# Mutating a minibinder against an EthD domain-containing protein

The target is an EthD domain-containing protein from the leotiomyceta fungi, and its sequence here may cover just one domain. The binding site spans a helical stretch, neighboring loops and a strand.

Target sequence: MPANATVLYPAEADATFDMSYYLKTHMPLVSEKWGPYGLKDWKVVQFAAAPDGSKPYSVAALLTWDSVESIHKALNSEEAKIVLGDVQNFSNKGPLFLPGDIVGTS

Starting binder, 75 residues: SRRELRRLRRRIRRFIRYLFRYIRENPDDNAETRRELVEGEAAKLEGIDDSDPEALTKMKFVEDRLKFIKYIVLN

Predicted starting complex, target first:
């Protein structure tokens, strides 16, 4: 069953996030290292404020995978050290990670 | 505050000990990689100087990465 992982970075007052590095370096690195484990594509969202004016998160990555098992293999790979070790180069906050099955599409 | 830093450091150390224990008690082909990830975070925590004005932010970042590492270790 195909899967999605949503990765969310908080928009706290002291949070920093380098979008240029993320798009030009980190996400291509993720594709290179985790494509062989079943990562199919990614999208990056720069959030606007919610209708109530709040903005709990600033950035999301939405990653489409062959399965939840593909996600687990990628996270447990030797290549994971490289991908996870790169987070400090664009964010001073750790992300929220939300994996799950894709149970419906248009 | 210094009290907040001490509380956070103790909480993170307990979490690190839990993860090391889990890995030891549940050995598999990924155990070395998982251990190395936890060891890297432990070293980062011990390198944070309490007098650093960014100490709280750095410790929270370590904690965030350990939460993600927990997901890896459990799966």
């Amino acid at each position: 069953m195909p899967a999605n992982a949503t990765v969310l970075y908080p928009a706290e007052a002291d949070a920093t996030f380098d979008m240029s590095y993320y798009l030009k370096t980190h996400m291509p690195l993720v594709s290179e290292k985790w494509g062989p484990y079943g990562l199919k594509d990614w999208k990056v969202v720069q959030f606007a404020a919610a209708p109530d004016g709040s903005k709990p998160y600033s950035v999301a990555a939405l990653l489409t995978w062959d399965s939840v098992e593909s996600i687990h293999k990628a996270l447990n790979s030797e290549e994971a050290k490289i991908v996870l070790g790169d987070v400090q180069n664009f964010s001073n906050k750790g992300p929220l990670f939300l994996p799950g099955d894709i149970v419906g599409t248009s | 505050s210094r009290r907040e830093l001490r509380r956070l450091r103790r909480r993170i150390r307990r979490f690190i000990r839990y993860l090391f224990r889990y890995i030891r008690e549940n050995p598999d082909d990924n155990a070395e990689t998982r251990r190395e990830l936890v060891e890297g975070e432990a070293a980062k925590l011990e390198g944070i100087d309490d007098s650093d004005p960014e100490a709280l932010t750095k410790m929270k970042f370590v904690e965030d990465r350990l939460k993600f590492i927990k997901y890896i270790v459990l799966n």

The binder's helix 2 faces polar target residues N76, E78 and K81, while helix 3 crosses a more hydrophobic surface that includes target L75, L84, V87 and F97. Every structure and outcome here is a model's prediction rather than an experimental finding.

Each mutant is compared with the parent sequence, the best design so far. Residues belong to the binder unless identified as the target's.

## T33I/Y71W

The modeled complex suggests that T33I/Y71W loosens binding. In the parent sequence, T33 hydrogen-bonds to target E78 and Y71 to target H72. Both hydroxyls disappear, but the mutant cannot be placed reliably, so the cause stays open.

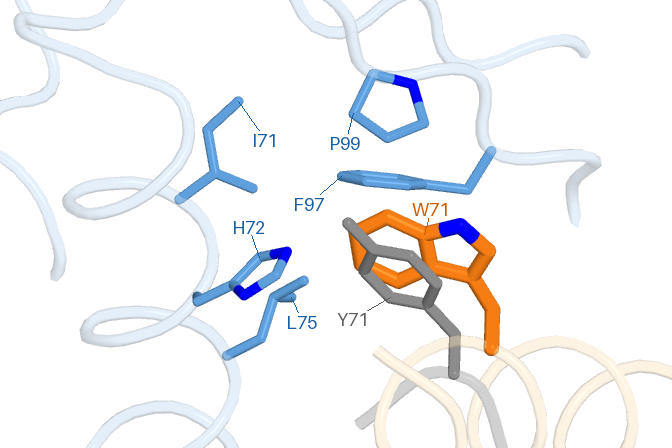
Y71W near target I71, H72, L75, F97 and P99, with the old side chain gray, the new one orange and target residues blue. Here and below, any dashes link polar atoms that lie close in one sampled model; the text counts only contacts that most of the models share.

## R34Y/F61S/N75H

Following R34Y/F61S/N75H, the complex is predicted to be less stable, and its arrangement is uncertain. F61 originally covers target V87, Q88 and the S91–G94 loop. Serine is probably too small for that job, although R34's hydrogen bond to target N76 is also at stake.

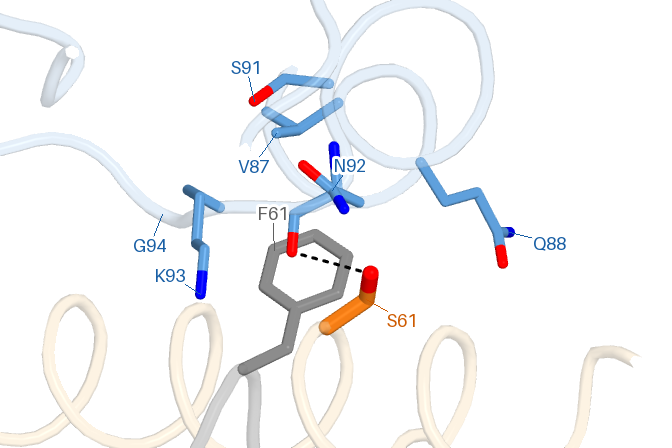
F61S beside target V87, Q88 and S91–G94.

## F61Y/Y71E/N75E

Bearing F61Y/Y71E/N75E, the binder is expected to bind less strongly. No dependable binding geometry emerges. Y71 normally rests against target L75, F97 and P99, nonpolar neighbors that would likely compensate poorly for stripping water from glutamate.

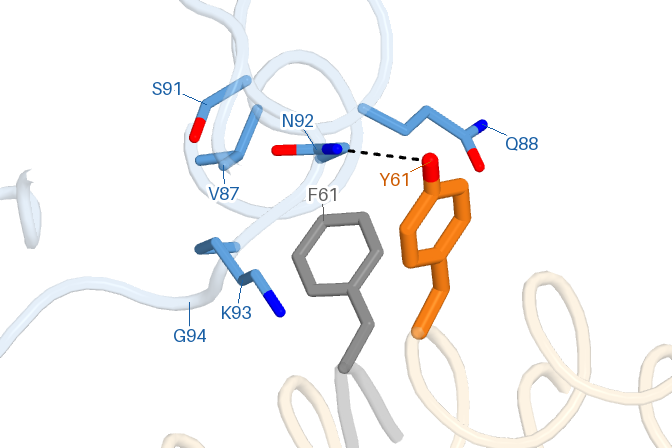
F61Y beside target V87, Q88 and S91–G94.

## D29E/T33V/F68L

D29E/T33V/F68L leaves predicted affinity about as it is. V33 exchanges a hydrogen bond for packing against target N76 and E78, while L68 keeps target L84 and F97 but loses target L75. Loop position 29 has no lasting contact either way. The starting design remains the parent sequence.

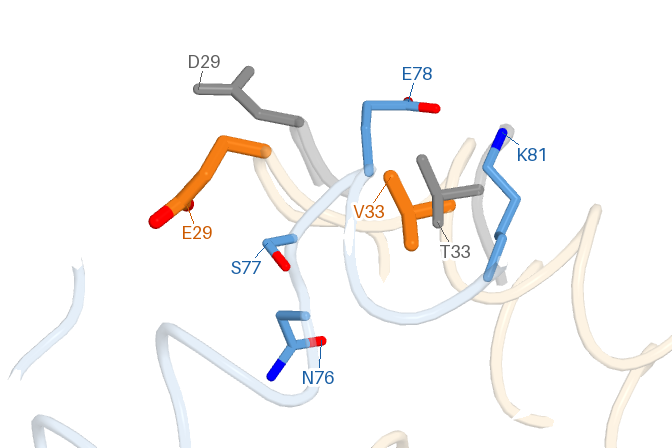
T33V and D29E, with target N76, S77, E78 and K81.

## T33I/L74K

In the model, T33I/L74K seems highly favorable to binding. I33 gives up threonine's hydrogen bond but lies across target N76, S77, E78 and K81. Even polar residues offer carbon atoms for packing, which may explain the gain. Position 74 makes no steady contact before or after, though its contribution cannot be excluded. Both mutations enter the parent sequence.

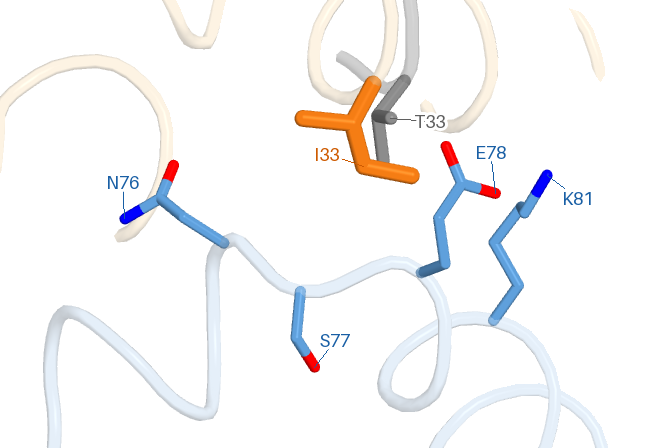
T33I beside target N76, S77, E78 and K81.

## D64E/R65M/F68L

With D64E/R65M/F68L, computed affinity goes sharply up. R65 had no steady partner, whereas M65 reaches from helix 3 to target L84 and V87, a plausible match for its flexible, nonpolar chain. E64 still touches target G94 without the former backbone hydrogen bond, and L68 retains only target F97. Elsewhere, K44 gains a hydrogen bond to target Q88. No single mutation can take the credit, and all three carry forward.

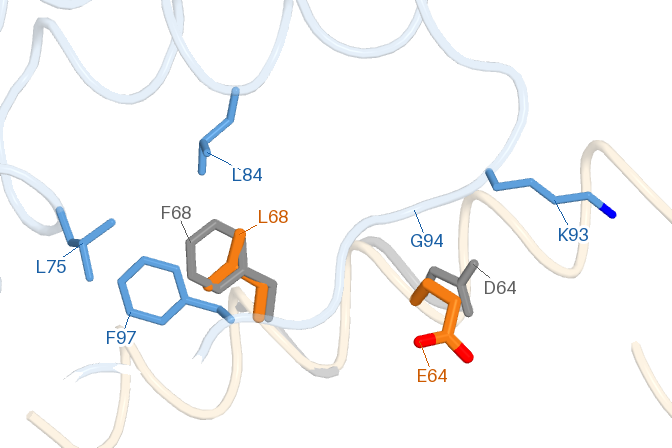
F68L and D64E, with target L75, L84, K93, G94 and F97.

## N30Y/E64L/N75T

Modeling suggests that N30Y/E64L/N75T greatly loosens binding. The original residues touch target N76, G94 and H72, respectively. Polar side chains may suit these spots, but without a trustworthy placement, contacts cannot explain the loss.

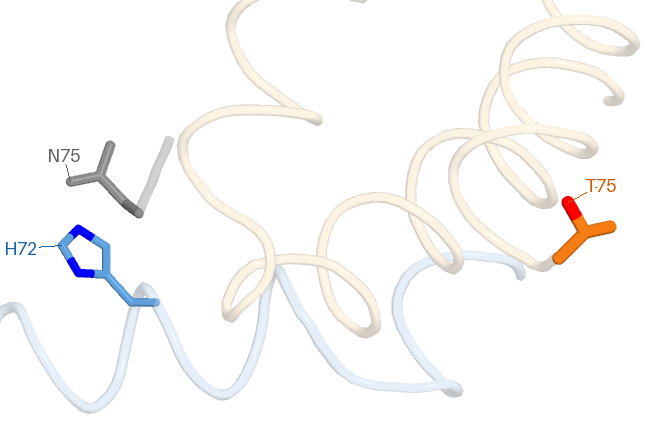
N75T laid onto the parent's pose, beside target H72.

## L37F/T57L/Y71L

After L37F/T57L/Y71L, the modeled complex is far less stable. F37 adds target A80 and L84, and L57 adds target K93. However, L71 keeps only target F97, losing the rest of tyrosine's packing and its hydrogen bond to target H72. That loss may outweigh the additions.

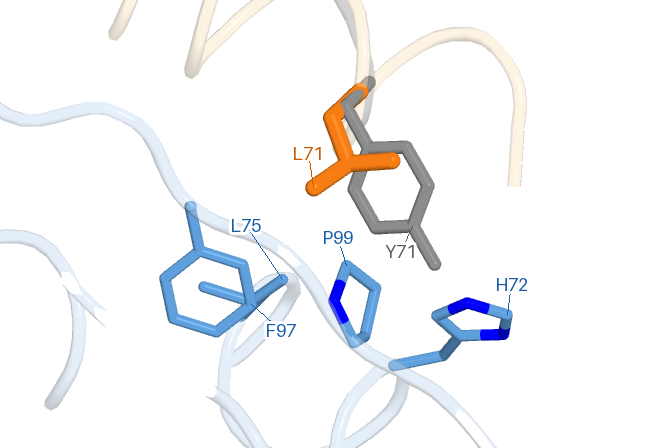
Y71L beside target H72, L75, F97 and P99.

## T57Q/F61A/I72V

Carrying T57Q/F61A/I72V, the binder is predicted to bind much less strongly. Q57 gains a hydrogen bond to the backbone of target N92, and V72 keeps isoleucine's partners. A61, though, touches only target K93, so losing the ring's broad coverage is the likeliest cause.

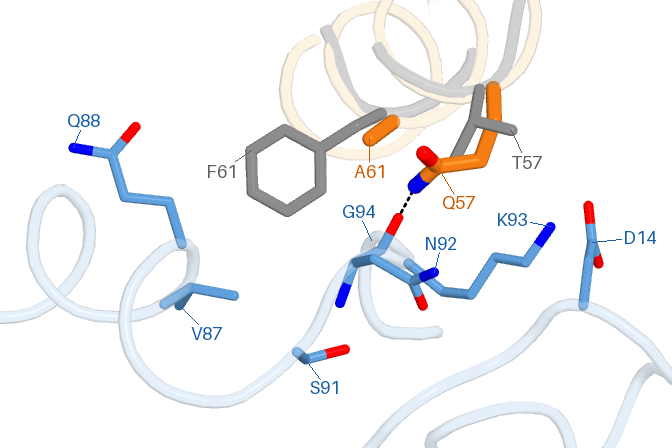
F61A and T57Q, with target D14, V87, Q88 and S91–G94.

## M65L/N75Q

M65L/N75Q substantially weakens predicted affinity. Q75 adds a hydrogen bond to target H72, but L65 merely grazes target L84 and P95, where methionine settled against target L84 and V87. Shorter, branched leucine may lack the necessary reach despite being hydrophobic.

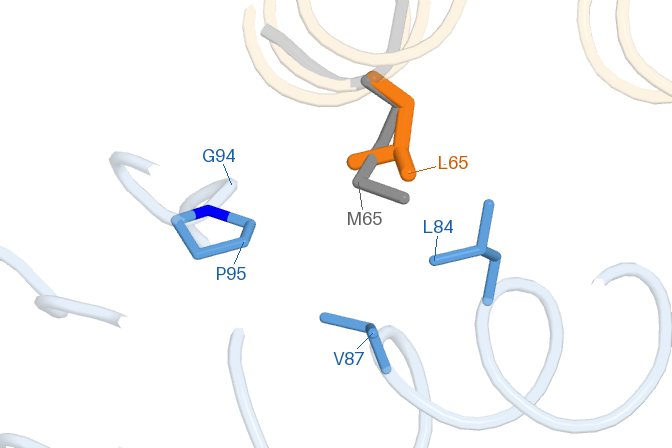
M65L beside target L84, V87, G94 and P95.

## M65W/Y71I

Placed in the parent sequence, M65W/Y71I appears highly unfavorable to modeled binding. The mutant has no well-defined position on the target. Tryptophan might crowd methionine's spot at target L84 and V87, while isoleucine cannot reproduce tyrosine's hydrogen bond.

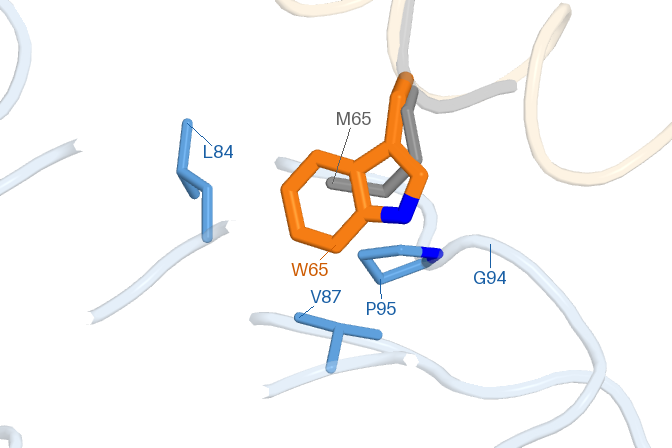
M65W laid onto the parent's pose, near target L84, V87, G94 and P95.

## E36K/Y71R/I72L

For E36K/Y71R/I72L, computed affinity is far down. The geometry is unresolved, but E36K reverses the charge that paired with target K81, and Y71R replaces a ring on a largely nonpolar patch with a charged group. Either could be costly.

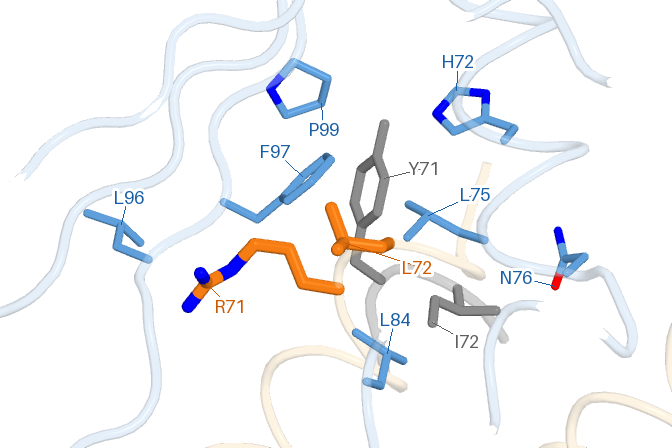
Y71R and I72L, with target H72, L75, N76, F97 and P99.

## N30S/I33H/M65F

The modeled complex indicates much looser binding with N30S/I33H/M65F. H33 hydrogen-bonds to the target backbone at L75 and S77 but packs less broadly, and F65 adds target P95. Meanwhile, L37, K44 and I72 each lose a contact, suggesting that the new rings disturb the surrounding fit.

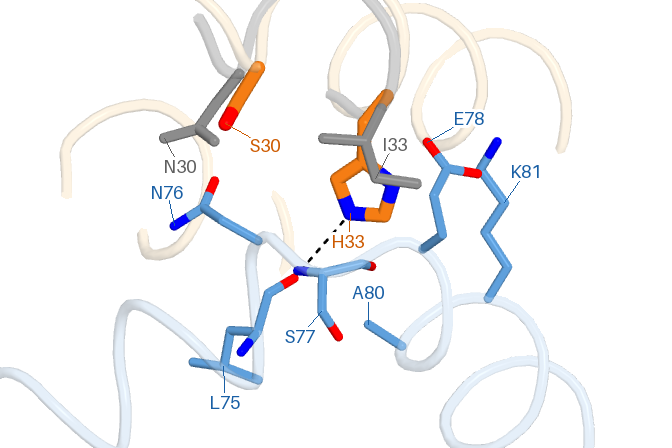
I33H and N30S, with target L75–E78, A80 and K81.

## K44H/T57S

Following K44H/T57S, the complex is predicted to be about equally stable. H44 only brushes target Q88, lysine's hydrogen-bond partner, and S57 trades packing on target N92 for glancing contacts. Neither original interaction looks essential, but the parent sequence stays unchanged.

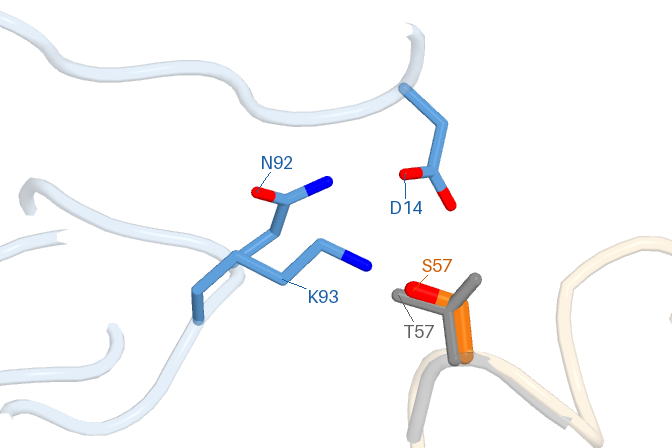
T57S beside target D14, N92 and K93.

## R34Y/K70R/Y71W

Bearing R34Y/K70R/Y71W, the binder is expected to bind far less strongly. Y34 preserves the hydrogen bond to target N76, and position 70 stays out of steady contact. W71 keeps tyrosine's packing partners but not its bond to target H72. Its bulk may also shift the binder, since I33, K44 and M65 lose contacts.

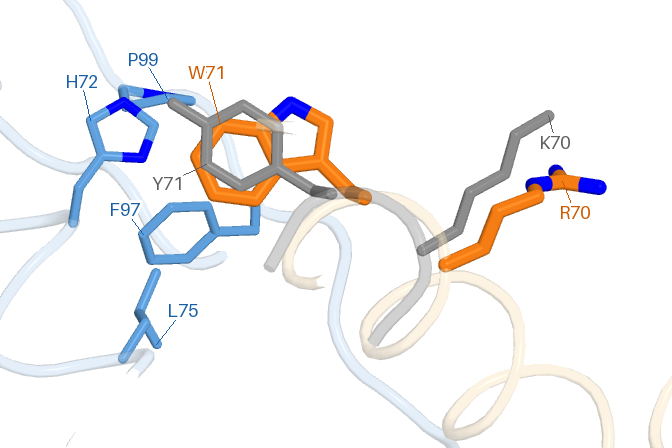
Y71W and K70R, with target H72, L75, F97 and P99.

## I33V/I48V

I33V/I48V leaves modeled affinity essentially unchanged. V33 loses target K81 but still covers target N76, S77 and E78, so a smaller branched side chain seems adequate here. Loop position 48 has no steady partner in either design. Neither mutation is kept.

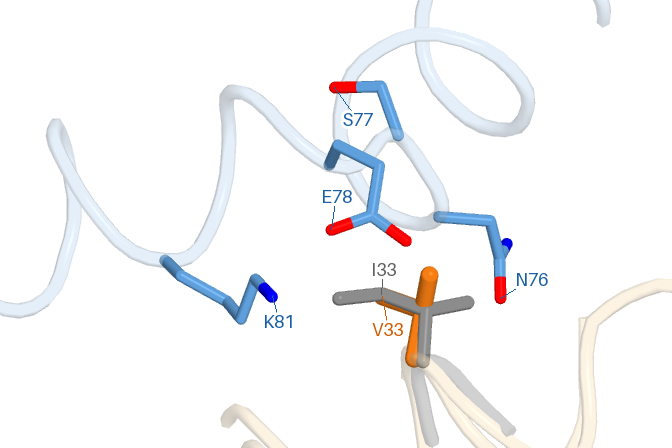
I33V beside target N76, S77, E78 and K81.

## E36G/K44G/L68E

E36G/K44G/L68E looks strongly unfavorable to predicted binding, and no reliable complex emerges. The glycines remove side chains that engaged target K81 and Q88 and may destabilize helix 2. Glutamate also puts a charge where leucine met target F97.

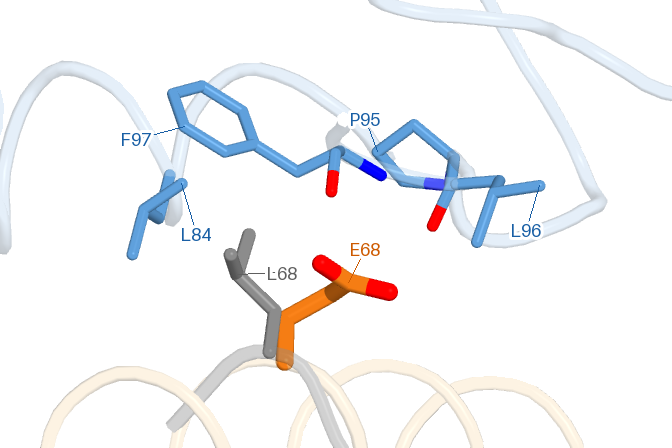
L68E beside target L84, P95, L96 and F97.

## E36K/L37W/I72M

With E36K/L37W/I72M, computed affinity drops steeply. K36 loses the salt bridge to target K81, and M72 loses target N76. W37 adds target A80 and L84, yet I33, K44 and M65 shed contacts. Charge reversal and crowding may both contribute.

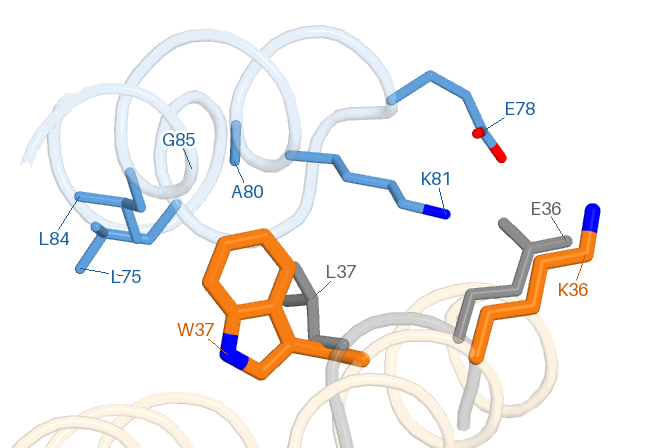
L37W and E36K, with target E78, A80, K81 and L84.

## E64R/Y71W

The model suggests that E64R/Y71W loosens binding greatly. R64 adds target P95 and W71 adds target I71, but tyrosine's hydrogen bond to target H72 disappears. Although N75 gains a backbone hydrogen bond with that histidine, I33, K44 and M65 again lose contacts, consistent with tryptophan fitting poorly.

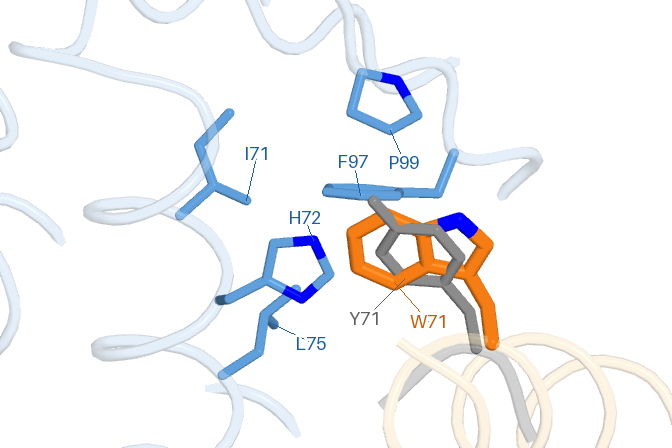
Y71W beside target I71, H72, L75, F97 and P99.

## The final design: T33I/D64E/R65M/F68L/L74K

The best design combines T33I/L74K with D64E/R65M/F68L and is predicted to bind far better than the start, with a confidently modeled interface.

Final sequence: SRRELRRLRRRIRRFIRYLFRYIRENPDDNAEIRRELVEGEAAKLEGIDDSDPEALTKMKFVEEMLKLIKYIVKN

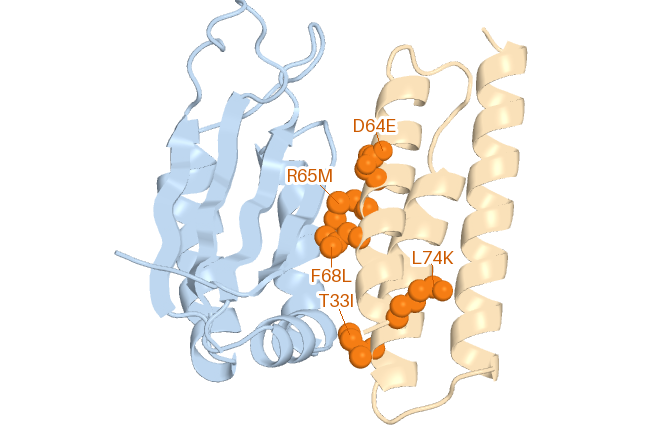
The final complex, with the target pale blue, the binder pale orange and side chains that differ from the start as orange spheres.

## What this target wants from a binder

On helix 3, the predictions favor closely fitted hydrophobic side chains: F61 over target V87, Q88 and the adjoining loop, flexible M65 against target L84 and V87, L68 on target F97, and I72 on target L75. Tyrosine is favored at 71, where it both covers a nonpolar patch and hydrogen-bonds to target H72.

On helix 2, they favor isoleucine or valine at 33, with acidic E36 and modestly sized L37 beside target K81. Positions 44 and 57 appear more tolerant.

The predictions discourage shrinking 61, replacing M65 or Y71, putting charge at 68 or 71, reversing the charge at 36, and enlarging 37. These preferences are inferences, because the mutations always come in groups. Judge each added contact alongside what is lost elsewhere in the interface.